User: The target is a GNAT family protein from Flavobacterium.

Target sequence: MCYPFLIIDKATNQVAGSTRYGYLNHASQKCEIGWTWYGKDFQRTGLNKACKYELLNFGFEKIQFNRIQFSADLENTRSQNAIEKLGAVKEGLFRNNYIDSEGKSKDDVYYSIILEEWENTKCEYFGEFV

Starting antibody Fv, numbered sequentially along each chain: VH: QVQLQQSGPELVRPGVSVKISCKGSGYTFTDYDMHWVKQSHAESLEWIGVIVTAAGKANYNQKFKDKATMTVDISSSTAYLELARLTSEDSAIYYCAREDPSARGFAYWGQGTLVTVSS VL: DIVMTQTPKFLLVSAGDKVTITCKASQSVYKVLTWYQQKPGQSPKLLIYYASNRYTGVPDRFTGSGYGTDFTFTISTVQAEDLAVYFCQQNMKLPKTFGGGTKVEIK

Expert: All structures and binding effects here are computed predictions, not measurements.

User: VL Y50 lies against target V89 and K90 and hydrogen-bonds to the K90 backbone. Does VL Y50F send binding up, down or leave it flat?

Expert: Down, by prediction. Phenylalanine keeps the V89 contact but loses K90, probably because it lacks the hydroxyl. Gains elsewhere, including a salt bridge from VH R104 to target E117, do not compensate.

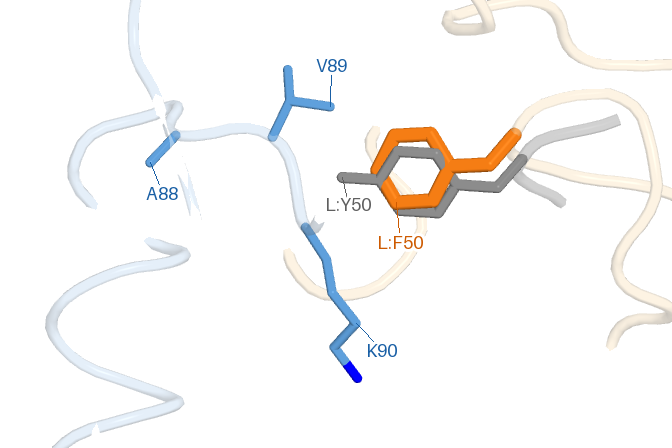
VL Y50F, with the old side chain in gray, the new one in orange and target A88, V89 and K90 in blue. In every panel, a dashed line is a polar contact in that particular model; the description keeps to bonds found in a majority of the models.

User: VH S102 only grazes target E84. Would VH S102N make this a weaker binder?

Expert: Yes, it is predicted to be far weaker. No reliable bound arrangement emerges, and the serine's faint contact does not explain why.

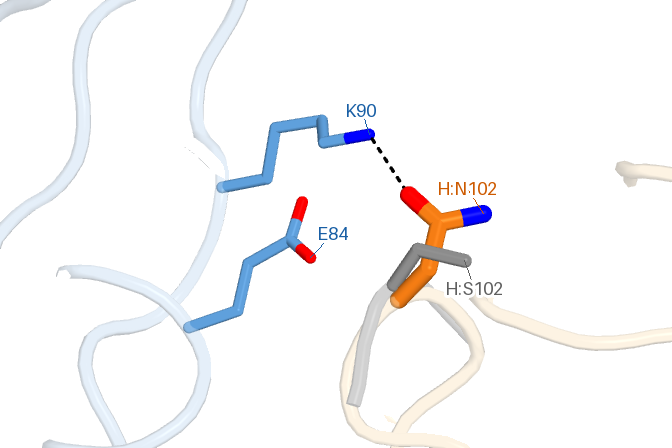
VH S102N beside target E84 and K90.

User: VH Y32 rests against target K85. Is binding impaired by VH Y32R?

Expert: Yes, predicted binding is impaired. Arginine forms a salt bridge with target E84, but the binder shifts, parting VL K31 from target K90 and VL V32 from target V89. The new charge pairing seems not to repay that disruption.

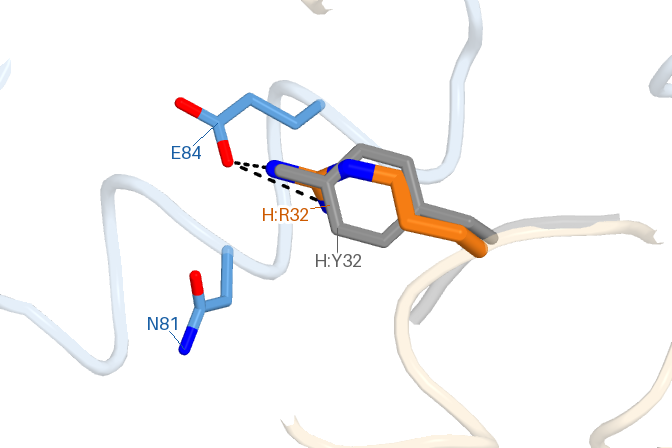
VH Y32R near target N81 and E84, with the old binder overlaid on the new pose.

User: VH P101 sits against target E84 and K85, while VL Y50 holds target V89 and K90. What would you expect from VH P101L with VL Y50A?

Expert: Expect much weaker binding, with no dependable pose. Losing the proline's rigidity or the tyrosine's ring and hydroxyl could each contribute.

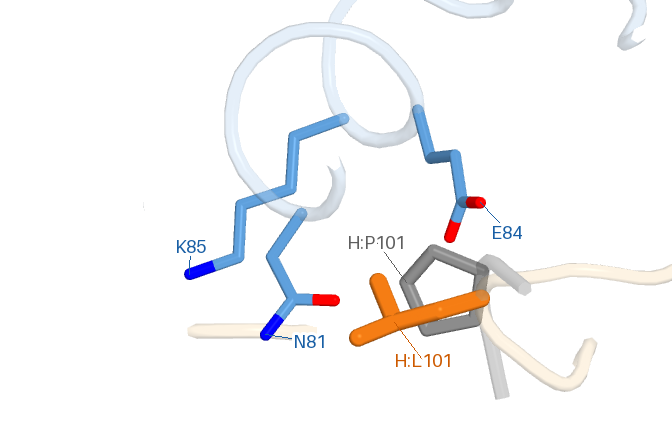
VH P101L beside target N81, E84 and K85.

User: VL K96 forms a salt bridge with target E124. Classify binding as increased, decreased or unchanged when VL K96R accompanies VH P101A, at the contact with target E84 and K85.

Expert: Sharply decreased, in the prediction. The binder cannot be placed with confidence. Alanine may loosen CDR-H3, or arginine may fit poorly at E124; the pair cannot tell us which.

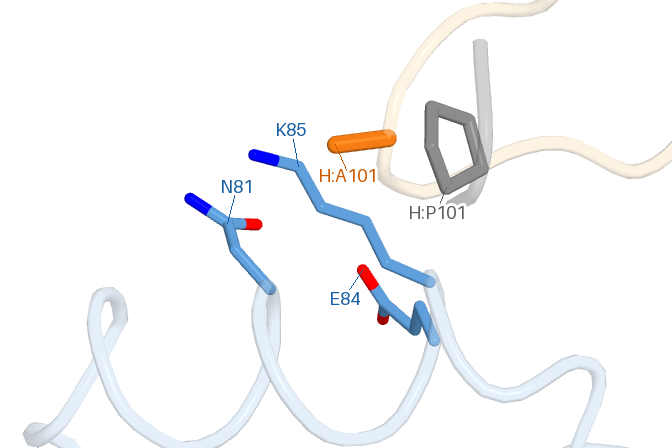
VH P101A near target N81, E84 and K85, with the variant overlaid on the earlier design's pose.

User: VH D33 hardly reaches target E124, and VL M92 leans on target E117. Is binding diminished by VH D33N with VL M92F?

Expert: No, predicted binding is enhanced, and this variant becomes the current lead. Asparagine hydrogen-bonds to the E124 backbone, phenylalanine spans target I114 and E117, and VH contacts grow around target C123, E124 and G127. Removing a negative charge near an acidic helix and adding a broad ring could both help.

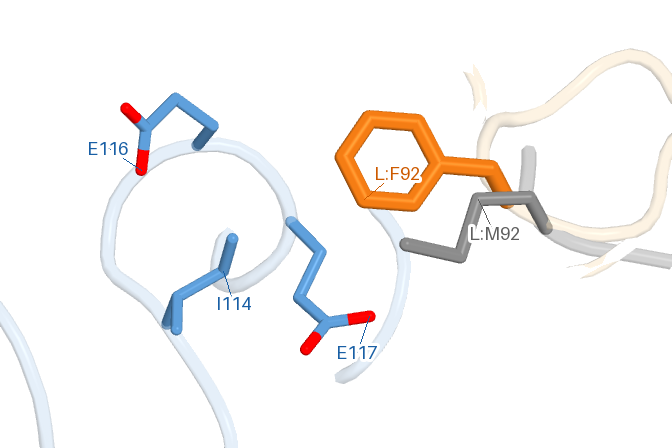
VL M92F beside target I114, E116 and E117.

User: VH M34 makes no consistent target contact. Up, down or flat for VH M34I?

Expert: Flat, as modelled. Isoleucine does not engage the target either, which probably explains it. The current lead keeps methionine.

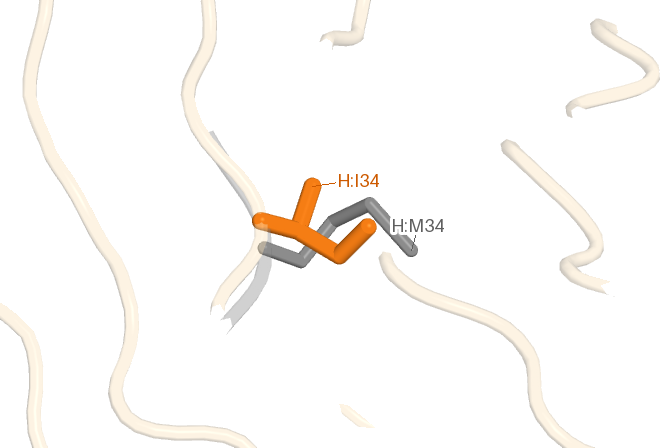
VH M34I, with no target residue close enough to draw.

User: VH N59 touches target C123 and hydrogen-bonds to its backbone, while VL Y30 lies on target I114. Do VH N59V and VL Y30V make a weaker binder?

Expert: Yes, weaker by prediction. VH V59 still touches C123 but loses the hydrogen bond, and VL V30 no longer holds I114. The VH R104 salt bridge to target E117 also goes. Valine seems to lack the polarity for one site and the reach for the other, though either loss might dominate.

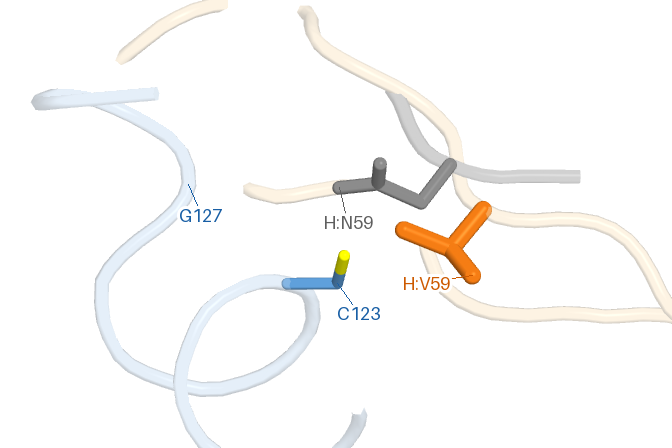
VH N59V beside target C123 and G127.

User: VL K31 hydrogen-bonds to the target K90 backbone, and VL K93 rests on target N120. Is binding impaired by VL K31R with VL K93G?

Expert: No, it is predicted to be preserved, and the current lead stays. Arginine makes the same backbone bond, while glycine only skims N120. VL L94 loses its backbone bond to N120 and VH V52 leaves target E128, apparently at little net cost.

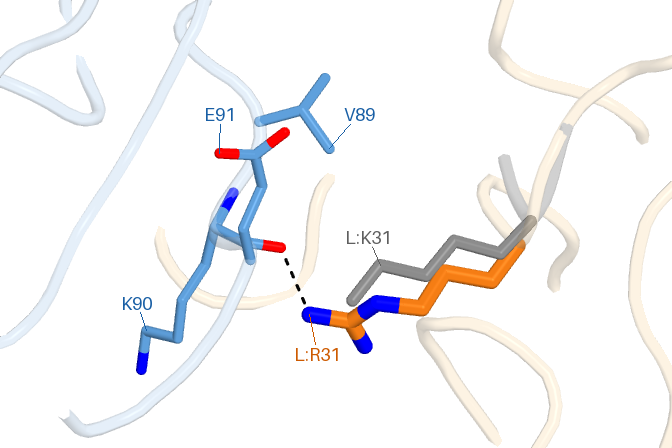
VL K31R beside target V89, K90 and E91.

User: VH K57 hydrogen-bonds to the backbone of target G127 and V130, and VH S102 brushes target E84. What would you expect from VH K57R with VH S102R?

Expert: Expect roughly unchanged binding, so neither mutation is kept. VH R57 reproduces the lysine's contacts, plausibly as another long hydrogen-bond donor. VH R102 settles against E84 without forming a salt bridge.

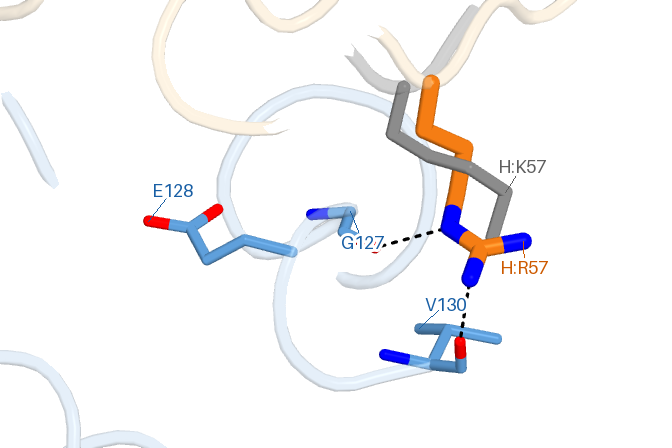
VH K57R beside target G127, E128 and V130.

User: VH N59 bonds to the target C123 backbone, and VL K96 pairs with target E124. Is binding increased, decreased or unchanged by VH N59D with VL K96Y?

Expert: Greatly decreased, in the prediction, with no trustworthy pose to inspect. Adding a negative charge and removing a positive one probably suits this acidic helix poorly, though neither mutation is isolated.

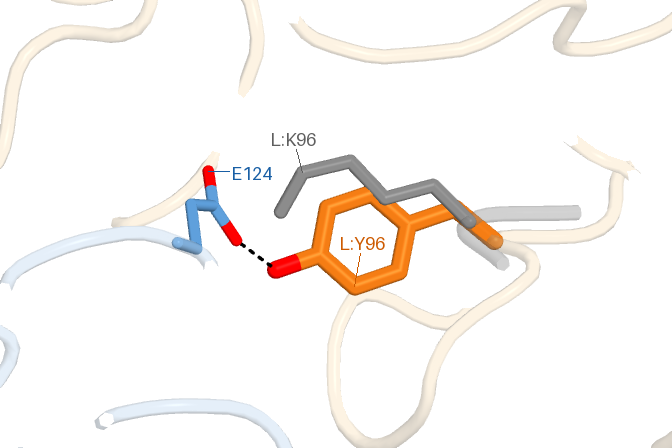
VL K96Y beside target E124.

User: VH E99 hydrogen-bonds to target Y125 but sits near the like-charged target E124. VL F92 covers target I114 and E117. Is binding diminished by VH E99R with VL F92M?

Expert: Yes, modelled binding is diminished. Arginine bonds to the E124 backbone and still touches Y125, but loses the hydrogen bond to it. Methionine gives up I114 and E117, while its backbone bonds to target N120. Lost packing, here and at VH Y32, V50 and V52, may outweigh the relief of charge repulsion.

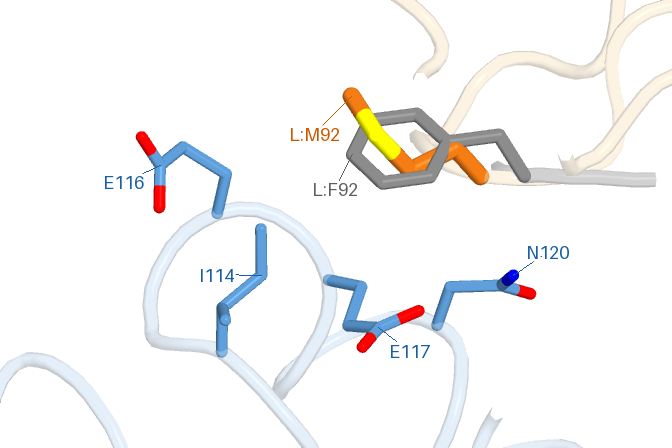
VL F92M beside target I114, E116, E117 and N120.

User: VL K93 lies against target N120. Up, down or flat for VL K93L?

Expert: Up, by prediction, and the mutation joins the current lead. Leucine touches both target E117 and N120, and VL Q27 gains a hydrogen bond to target E116. A branched nonpolar side chain probably fits this helix face better than lysine does.

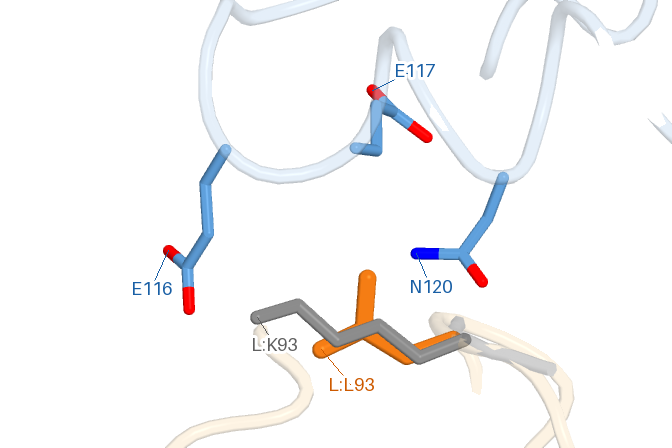
VL K93L beside target E116, E117 and N120.

User: VH S102 just brushes target E84, and VL N91 has no lasting target contact. Would VH S102K with VL N91T make a weaker binder?

Expert: Not weaker; predicted to be stronger, in fact, so both enter the current lead. Lysine still only brushes E84, and threonine makes no steady contact. VH Y32 gains a hydrogen bond to target K85, while VL L94 leaves target E124. The contacts offer no clear explanation, though long-range charge attraction or a loop adjustment is possible.

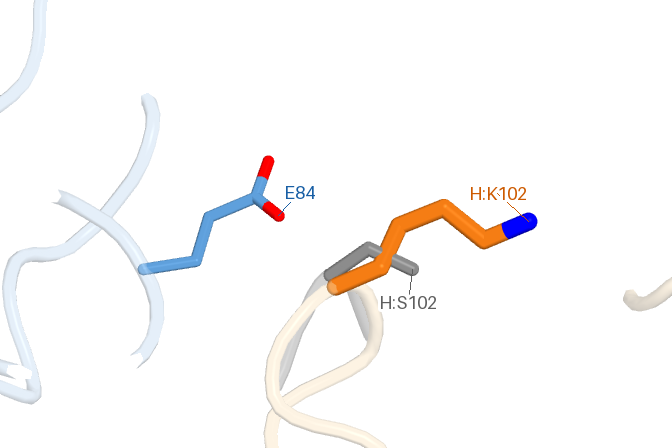
VH S102K beside target E84.

User: VH N33 bonds to the target E124 backbone. VH R104 bonds to the target G87 backbone, touches target V89 and forms a salt bridge with target E117. Is binding impaired by VH N33K with VH R104N?

Expert: Yes, severely impaired in the prediction, which yields no convincing complex. Asparagine lacks arginine's reach and charge, and lysine may be too long at VH 33. Either could be responsible.

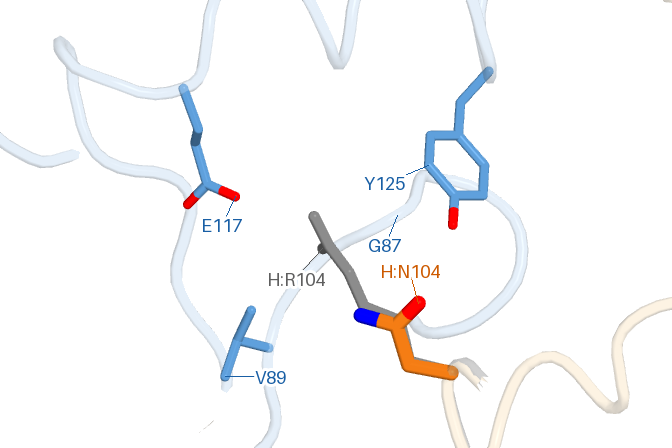
VH R104N near target G87, V89, E117 and Y125, with the variant overlaid on the earlier design's pose.

User: VH D31 scarcely meets target K85, and VL L93 rests on target E117. What would you expect from VH D31G with VL L93F?

Expert: Expect weaker binding. Glycine remains marginal at K85, while phenylalanine contacts target E116 instead of E117. VH Y32 loses its hydrogen bond to K85, and packing on target V89 and G127 is reduced. The ring may be too bulky, or glycine may loosen CDR-H1.

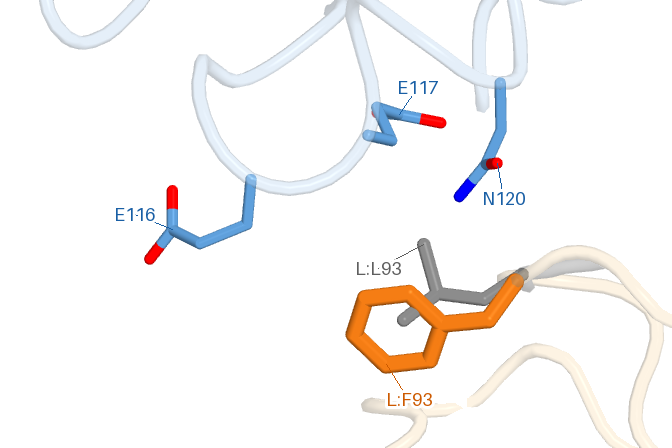
VL L93F beside target E116, E117 and N120.

User: Which design is best overall?

Expert: The current lead, carrying VH D33N and S102K with VL N91T, M92F and K93L. It is predicted to bind far better than the start, with a confidently modelled interface.

Final sequence: VH: QVQLQQSGPELVRPGVSVKISCKGSGYTFTDYNMHWVKQSHAESLEWIGVIVTAAGKANYNQKFKDKATMTVDISSSTAYLELARLTSEDSAIYYCAREDPKARGFAYWGQGTLVTVSS VL: DIVMTQTPKFLLVSAGDKVTITCKASQSVYKVLTWYQQKPGQSPKLLIYYASNRYTGVPDRFTGSGYGTDFTFTISTVQAEDLAVYFCQQTFLLPKTFGGGTKVEIK

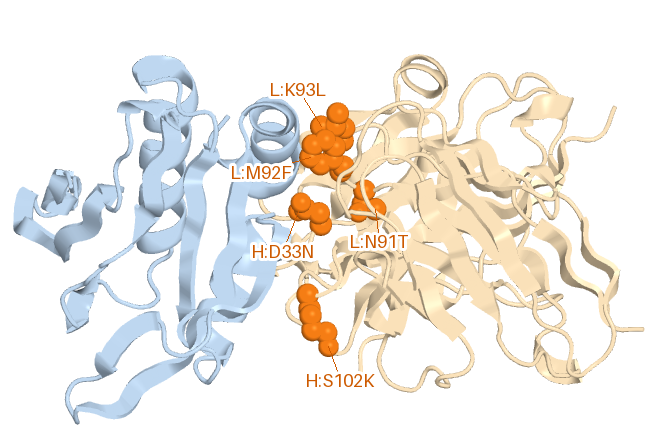
The final complex, with the target in pale blue, the binder in pale orange and side chains that differ from the start as orange spheres.

User: What does this target want from a binder?

Expert: Along the target's acidic helical stretch from E116 to E128, the predictions favor hydrogen-bond donors and well-placed positive charges. VH N33 and N59 offer amides to the backbone, VL K96 pairs with target E124, and VH R104 links target E117 with G87 and V89. Lysine or arginine appears to serve at VH 57. They also favor nonpolar packing here: leucine at VL 93, the only gain traced to a single mutation, and probably phenylalanine at VL 92.

Around target E84 to K90, they favor tyrosine at VH 32, tyrosine with its hydroxyl at VL 50, a long donor at VL 31 and probably proline at VH 101. VH 102 accepts a basic side chain in the paired variants.

The predictions argue against asparagine at VH 102 and against assuming that any added positive charge helps, since arginine at VH 32 displaces other contacts. Less certainly, because the mutations come in pairs, they discourage shortening VH R104 or VL Y30, replacing VL K96 or VH N59, and putting a bulky ring at VL 93.